Researcher: The target is the archaeal putative sulfurtransferase DsrE: MEKKTLGILLNTSPYTFQNSHTFYDLCKAALAKGYGVKVFLFVDGVINAHLNQDPDPDRPMNEKFQELADEGVQFQCCGLCTSARGFDQAGGDFIPGVEVTGLTEFAEIIGEIERFVTLST

The starting binder is: NNVNSKEEISEFVDEVFADPDAKVFVATRGGDEKEVLREIRRLFLGMRRYELRVVRELEESGDDSKEARRELRRHKRAAKLYRDQIKDMEKVIN

Here is the predicted structure of the unmutated complex.
Amino acid sequence: MEKKTLGILLNTSPYTFQNSHTFYDLCKAALAKGYGVKVFLFVDGVINAHLNQDPDPDRPMNEKFQELADEGVQFQCCGLCTSARGFDQAGGDFIPGVEVTGLTEFAEIIGEIERFVTLST
Amino acid sequence: NNVNSKEEISEFVDEVFADPDAKVFVATRGGDEKEVLREIRRLFLGMRRYELRVVRELEESGDDSKEARRELRRHKRAAKLYRDQIKDMEKVIN
Repeated sequence: MEKKTLGILLNTSPYTFQNSHTFYDLCKAALAKGYGVKVFLFVDGVINAHLNQDPDPDRPMNEKFQELADEGVQFQCCGLCTSARGFDQAGGDFIPGVEVTGLTEFAEIIGEIERFVTLST
Repeated sequence: NNVNSKEEISEFVDEVFADPDAKVFVATRGGDEKEVLREIRRLFLGMRRYELRVVRELEESGDDSKEARRELRRHKRAAKLYRDQIKDMEKVIN
């Protein structure tokens, strides 16, 4: 049976809203059911993957995102959003395996994946 | 679609894949689903404007290479994909 894939847009920063926690639980649920997961980090959502997070006493969000990547979640990160925030994947600012792409690639994900989810605040 | 617990999130995933049509879905923690869709629609309108700007720039460049023609088709398709999603969101909003 062909593996189906859930697409997710995440456009909010960690720690301000519950969206990153809902996102994590959503990914875990989809993975447990045998679905693939492709994620587009947009706007402030790119911050979730940044390495140097220290949200005492919480578990760092980048560690949770790394766990998801290790479990097969494919992360794409908007290059324009990254540059606007002064982040640089080539300089090692993000967890390994995050692919820096753009809006055209996001549209292609939507066209390839028949199921797409966005999260509310 | 309210997703306030891990059980509700699990059920939401089932609902997403049980739907026979391709759709944009909203997971919410008690927010106004239509207002969320209006916000996402605004983002998609901006994404579409970006793609159409790139199309215009490529057409005005006069570059007729194989690579330029492929890129033109990509951006035109992307603009159409965003338009289609905007229309689907509008059906729920209106």

Modeller: All structures and binding outcomes discussed here are computed predictions, not measurements.

Researcher: The first candidate is V26T, in the binder's strand, where valine only grazes target T118 and S120. What happens?

Modeller: Predicted affinity decreases. Threonine still grazes T118, but hydrogen bonds from binder A27 to target S120 and binder R29 to target T22 disappear. Its own contacts don't explain the loss.

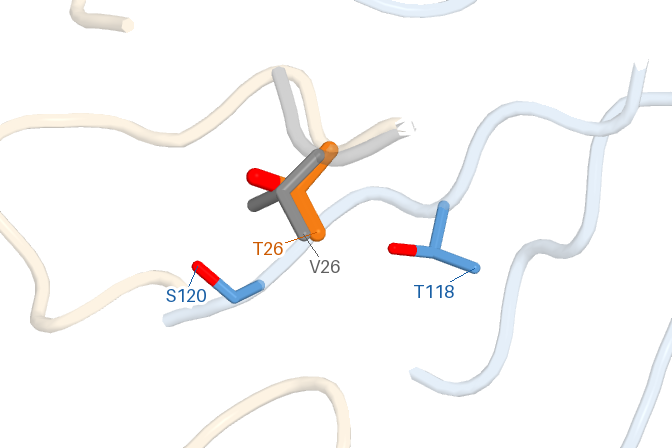
V26T beside target T118 and S120, with the old side chain gray, the new one orange and target residues blue. Dashes in these pictures mark polar contacts in a single prediction; the text follows the consensus of the predictions, so the two can differ.

Researcher: What about A27K/F44L/L81R? A27 pairs with the target backbone at T118 and S120, F44 touches target F106 and I110, and L81 meets target A107 and G111.

Modeller: That is a large predicted loss, and the binder cannot be placed reliably. Charges near nonpolar surfaces may be costly, but no substitution is isolated.

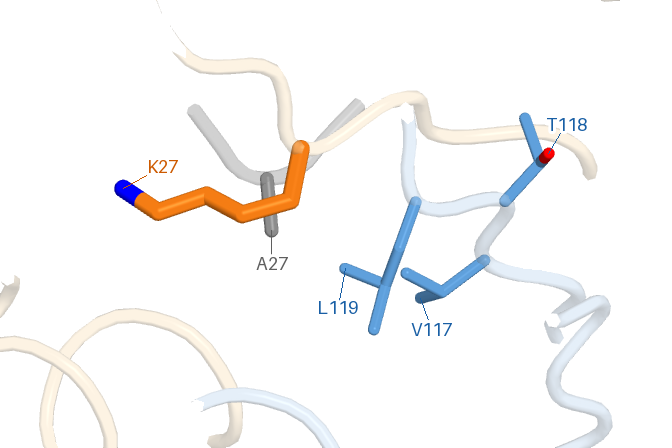
A27K near target V117, T118 and L119.

Researcher: And F25W/V26P/Y82I? F25 lies against target R115 and pairs with F116 and T118. V26 makes little contact, while Y82 rests on the target helix, hydrogen-bonding to its backbone at L103 and A107.

Modeller: Computed binding holds about level, so the starting design stays. Tryptophan keeps the pairing and touches target V117, proline skims T118, and isoleucine retains only A107. Gains and losses may cancel.

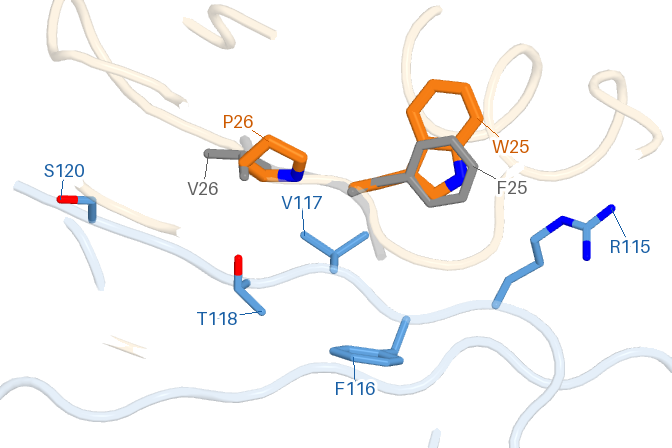
F25W/V26P along target R115 to T118 and S120.

Researcher: How does F25M fare, replacing that same ring beside target R115?

Modeller: Predicted affinity is essentially unchanged, and it isn't kept. Methionine loses that contact but preserves the strand pairing, suggesting that the backbone matters most here.

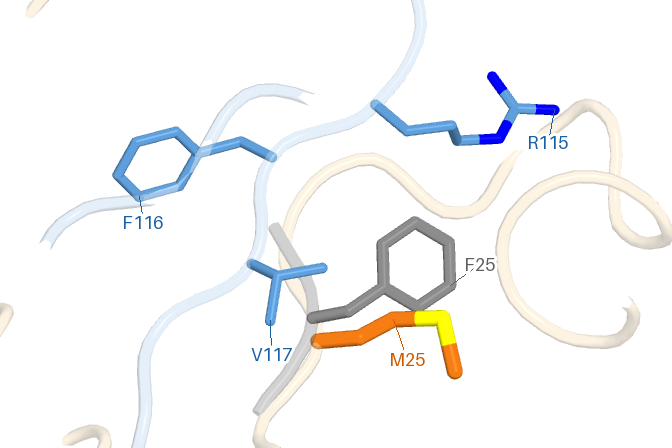
F25M beside target R115, F116 and V117.

Researcher: Q85, in the binder's third helix, touches target I110. What does Q85E do?

Modeller: Predicted affinity increases, making this the working design. Glutamate still touches I110, and binder K23 gains hydrogen bonds to the target backbone at I110 and I113. The new negative charge may help position that lysine.

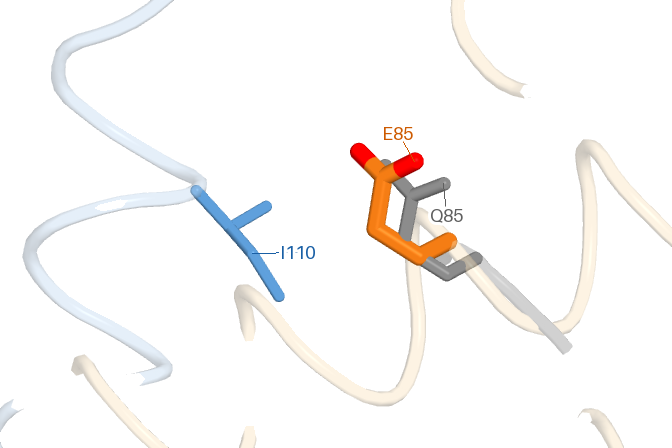
Q85E beside target I110.

Researcher: Next is S10M/K23Q/T28I. Besides those bonds, K23 pairs with target F116, while S10 and T28 hydrogen-bond to target K33 and S120, respectively.

Modeller: This is a poorer predicted binder. Methionine lies against target A29 and K33, glutamine only brushes E114 and F116, and isoleucine hardly reaches S120. The lost hydrogen bonds probably contribute, though their effects can't be separated.

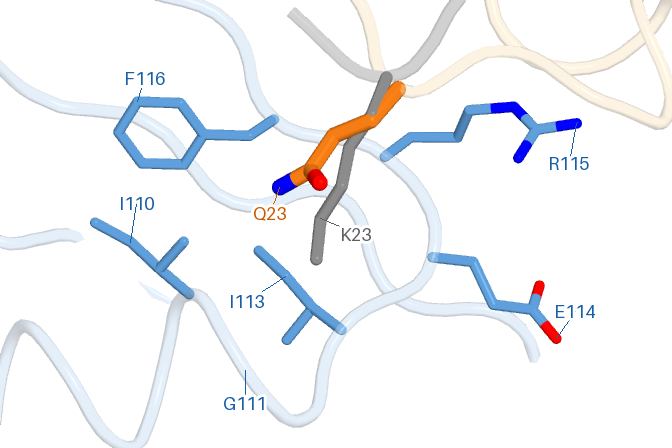
K23Q near target I110, I113, E114 and F116.

Researcher: What of D14P/V26T? D14, in the first helix, forms a salt bridge with target K33, and V26 skims the target strand.

Modeller: Computed binding goes down sharply, leaving no dependable arrangement. V26T alone was already unfavorable, and proline plausibly adds to that by removing the charge and disrupting the helix.

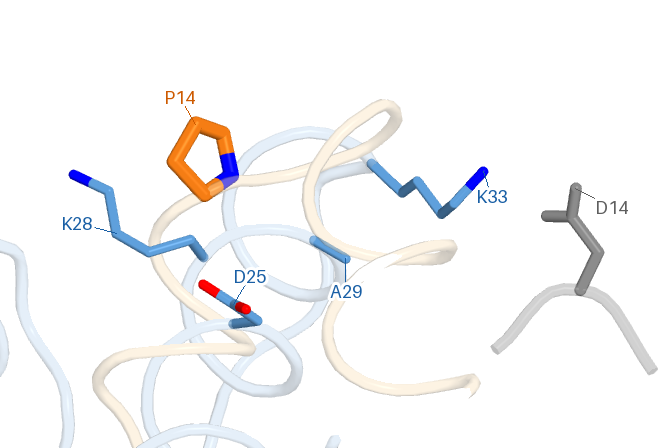
D14P laid onto the earlier design's pose, near target D25, K28, A29 and K33.

Researcher: A78, in the third helix, sits against target T104. What follows from A78V?

Modeller: A predicted loss. Valine also reaches target A107 and E108, but binder E51 loses its hydrogen bond to the T104 backbone. The extra bulk may disturb a close fit between helices.

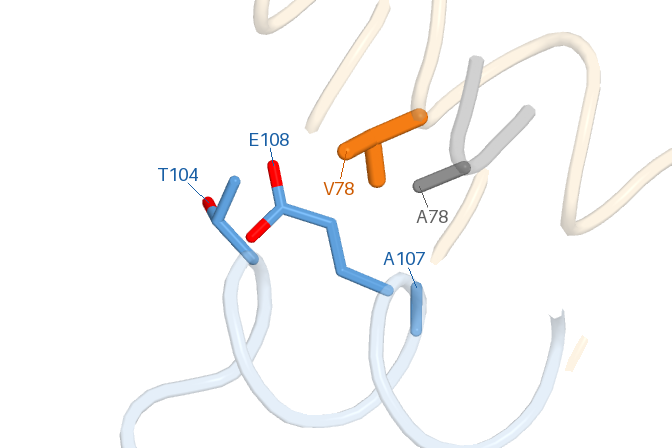
A78V against target T104, A107 and E108.

Researcher: And V13F, where the first helix meets target K33 and Y35?

Modeller: Predicted affinity stays about the same, so valine remains. The ring adds target L6, L26, A29 and A30, while binder K6 and D14 lose packing against target D25 and K33, perhaps offsetting the addition.

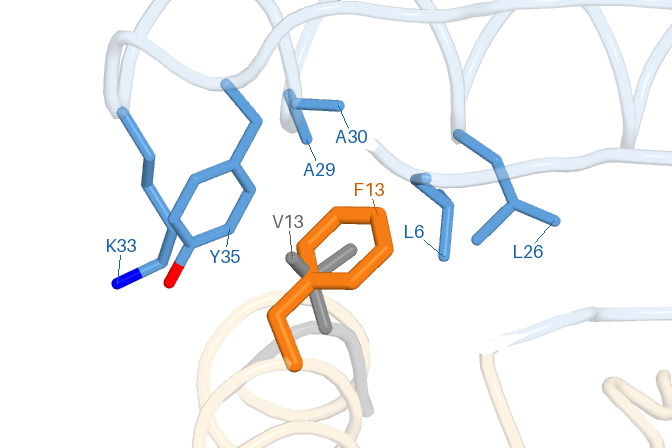
V13F among target L6, L26, A29, A30, K33 and Y35.

Researcher: V26A/I40T changes the lightly contacting strand valine and a second-helix isoleucine that touches target L9 and T118. How does it compare?

Modeller: Computed binding goes up, and both substitutions join Q85E in the working design. Alanine still grazes target T118, while threonine rests against it and adds a hydrogen bond. Matching one threonine with another may help, although alanine could share the credit.

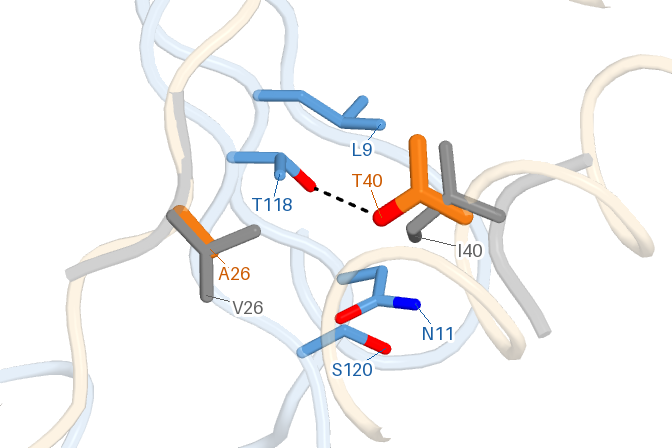
I40T and V26A near target L9, N11, T118 and S120.

Researcher: Consider S10Y/A22Y/A78N. S10 hydrogen-bonds to target K33, A22's backbone bonds to target R115, and A78 adjoins target T104.

Modeller: Predicted affinity decreases greatly. Binder Y10 touches target A29, A32 and K33 without the hydrogen bond, and binder Y22 scarcely meets target R115. Asparagine extends to target A107, and binder E51 again loses its bond to the target backbone. That echoes A78V and suggests crowding, though any of the substitutions could contribute.

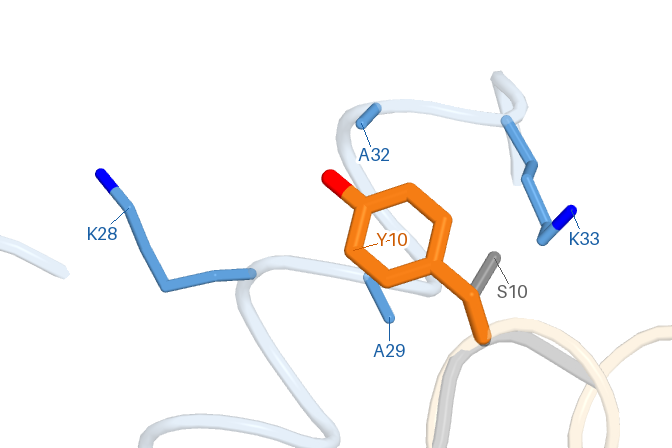
S10Y beside target K28, A29, A32 and K33.

Researcher: What about L81N, where the third helix leans on target A107?

Modeller: It is a poorer predicted binder. Asparagine keeps the contact and hydrogen-bonds to the A107 backbone, but binder Y82 loses its own bond there. Exchanging bonds probably doesn't repay the cost of replacing a nonpolar side chain with an amide.

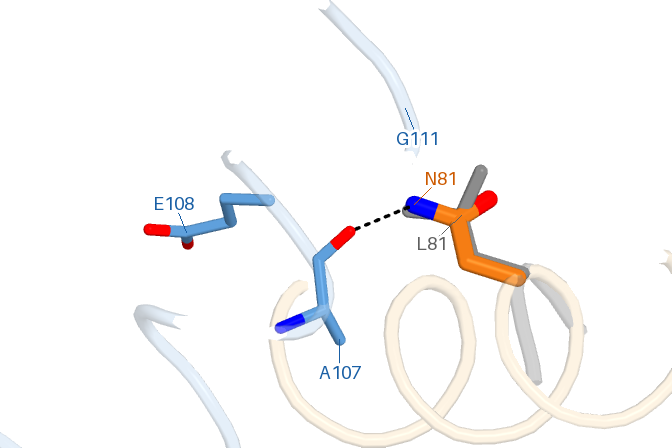
L81N near target A107, E108 and G111.

Researcher: K66, also in the third helix, has no consistent target contact. Does K66P matter?

Modeller: Computed binding hardly moves, and lysine stays. Proline has no lasting contact either, so the site probably lies too far from the interface to matter much.

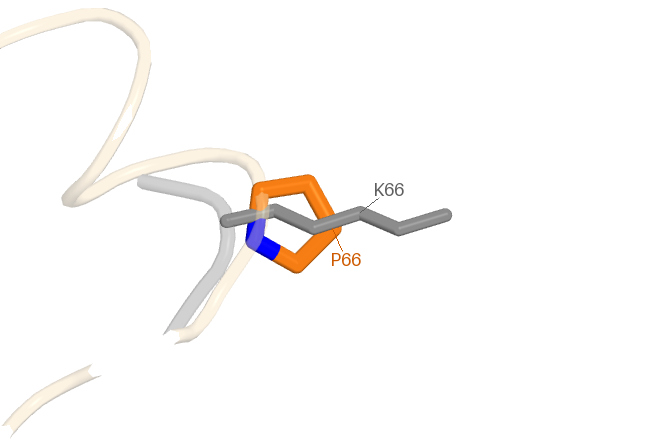
K66P, with no target residue close enough to draw.

Researcher: And A27M? This strand alanine now pairs only with target T118.

Modeller: There is no clear predicted change, so it isn't carried forward. Methionine keeps the pairing and adds contacts with target T22, L26 and L119. Why these bring no benefit is unclear.

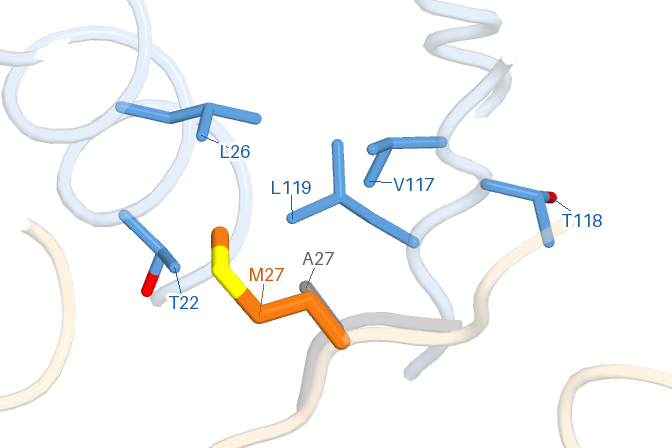
A27M among target T22, L26 and V117 to L119.

Researcher: Next comes F17Q/R74S. F17 nestles among target K4, L6, Y35 and R115. R74 touches target T104 and forms salt bridges with E105 and E108.

Modeller: The predicted loss is large, with no trustworthy placement of the binder. Removing aromatic packing at one patch and charge pairing at another could each be responsible.

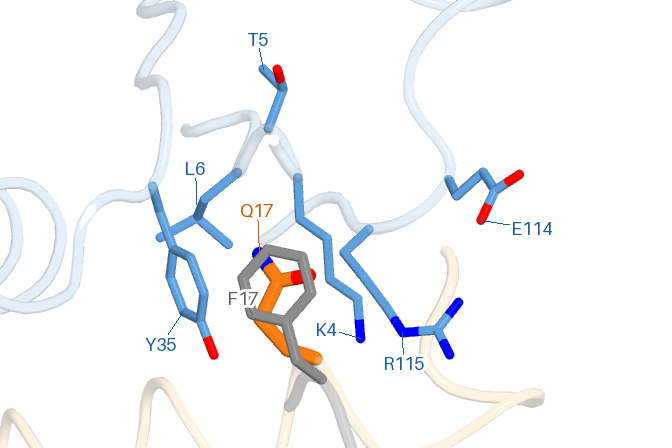
F17Q near target K4, L6, Y35 and R115.

Researcher: What about L43Q/F44I/M47F, in the second helix? L43 touches target N11 and F42, F44 meets target F106 and I110, and M47 contacts target F42, L103 and F106.

Modeller: That is a predicted gain, and all three enter the working design. Glutamine hydrogen-bonds to target N11, isoleucine has no persistent contact, and phenylalanine keeps methionine's partners. Binder E39 gains bonds to target T121, while binder K23 loses those to target I110 and I113. An amide facing an amide and a ring among rings may be better matches, but neither is tested alone.

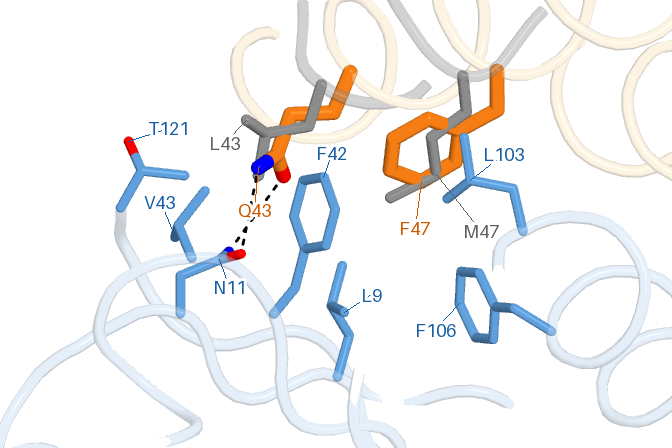
M47F and L43Q near target N11, F42, L103 and F106.

Researcher: And V13L/T40L/Y82F? V13 touches target A30, K33 and Y35. T40 hydrogen-bonds to target T118, and Y82 to the target backbone at L103 and A107.

Modeller: Computed binding goes down steeply. Binder L13 gains target L26 and A29 but loses Y35. Binder L40 and F82 still touch the target but lack hydroxyls for those bonds, and binder E39 releases target T121. Lost polar contacts may add up, though Y82I removed the tyrosine's bonds in a candidate that held level.

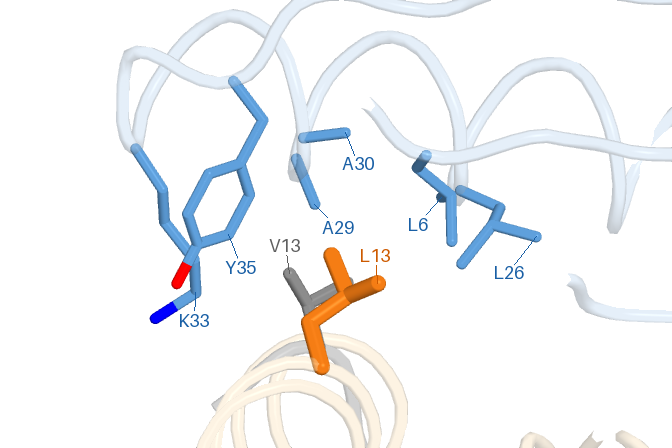
V13L among target L26, A29, A30, K33 and Y35.

Researcher: Which design comes out best overall?

Modeller: The one carrying V26A/I40T/L43Q/F44I/M47F/Q85E, a far better predicted binder than the start, with a confidently modelled interface: NNVNSKEEISEFVDEVFADPDAKVFAATRGGDEKEVLRETRRQILGFRRYELRVVRELEESGDDSKEARRELRRHKRAAKLYRDEIKDMEKVIN

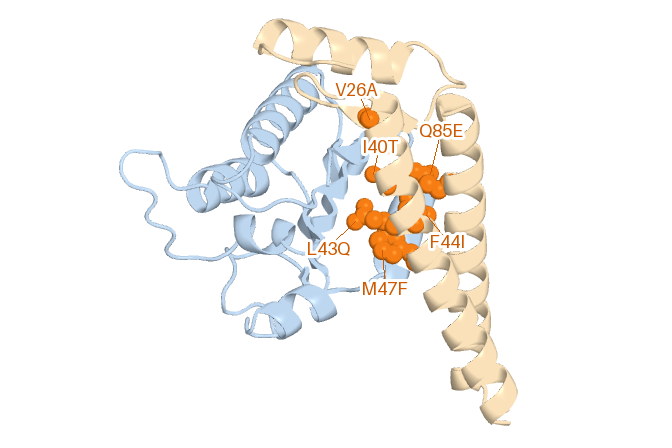
The final complex, with the target pale blue, the binder pale orange and side chains that differ from the start as orange spheres.

Researcher: What does this target want from a binder?

Modeller: The predictions favor backbone pairing from binder positions 23, 25 and 27 to target F116 and T118, with helices packed on either side. Position 25 tolerates different large nonpolar side chains. In the first helix, the favored design sets aromatic F17 against target L6 and Y35, and offers polar S10 and acidic D14 to target K33.

The second helix appears to suit polar side chains at 40 and 43, facing target T118 and N11, and a large nonpolar one at 47, facing target F42, L103 and F106, although that evidence comes from combined substitutions. Along the target helix from L103 to G111, the predictions favor a binder with hydrogen-bonding E51 and Y82, basic R74, small A78, nonpolar L81 and acidic E85.

They argue against threonine at binder position 26, extra bulk at 78, a polar side chain at 81 and probably proline at 14. Simply enlarging 13 or 27 to touch more of the target brings no predicted gain.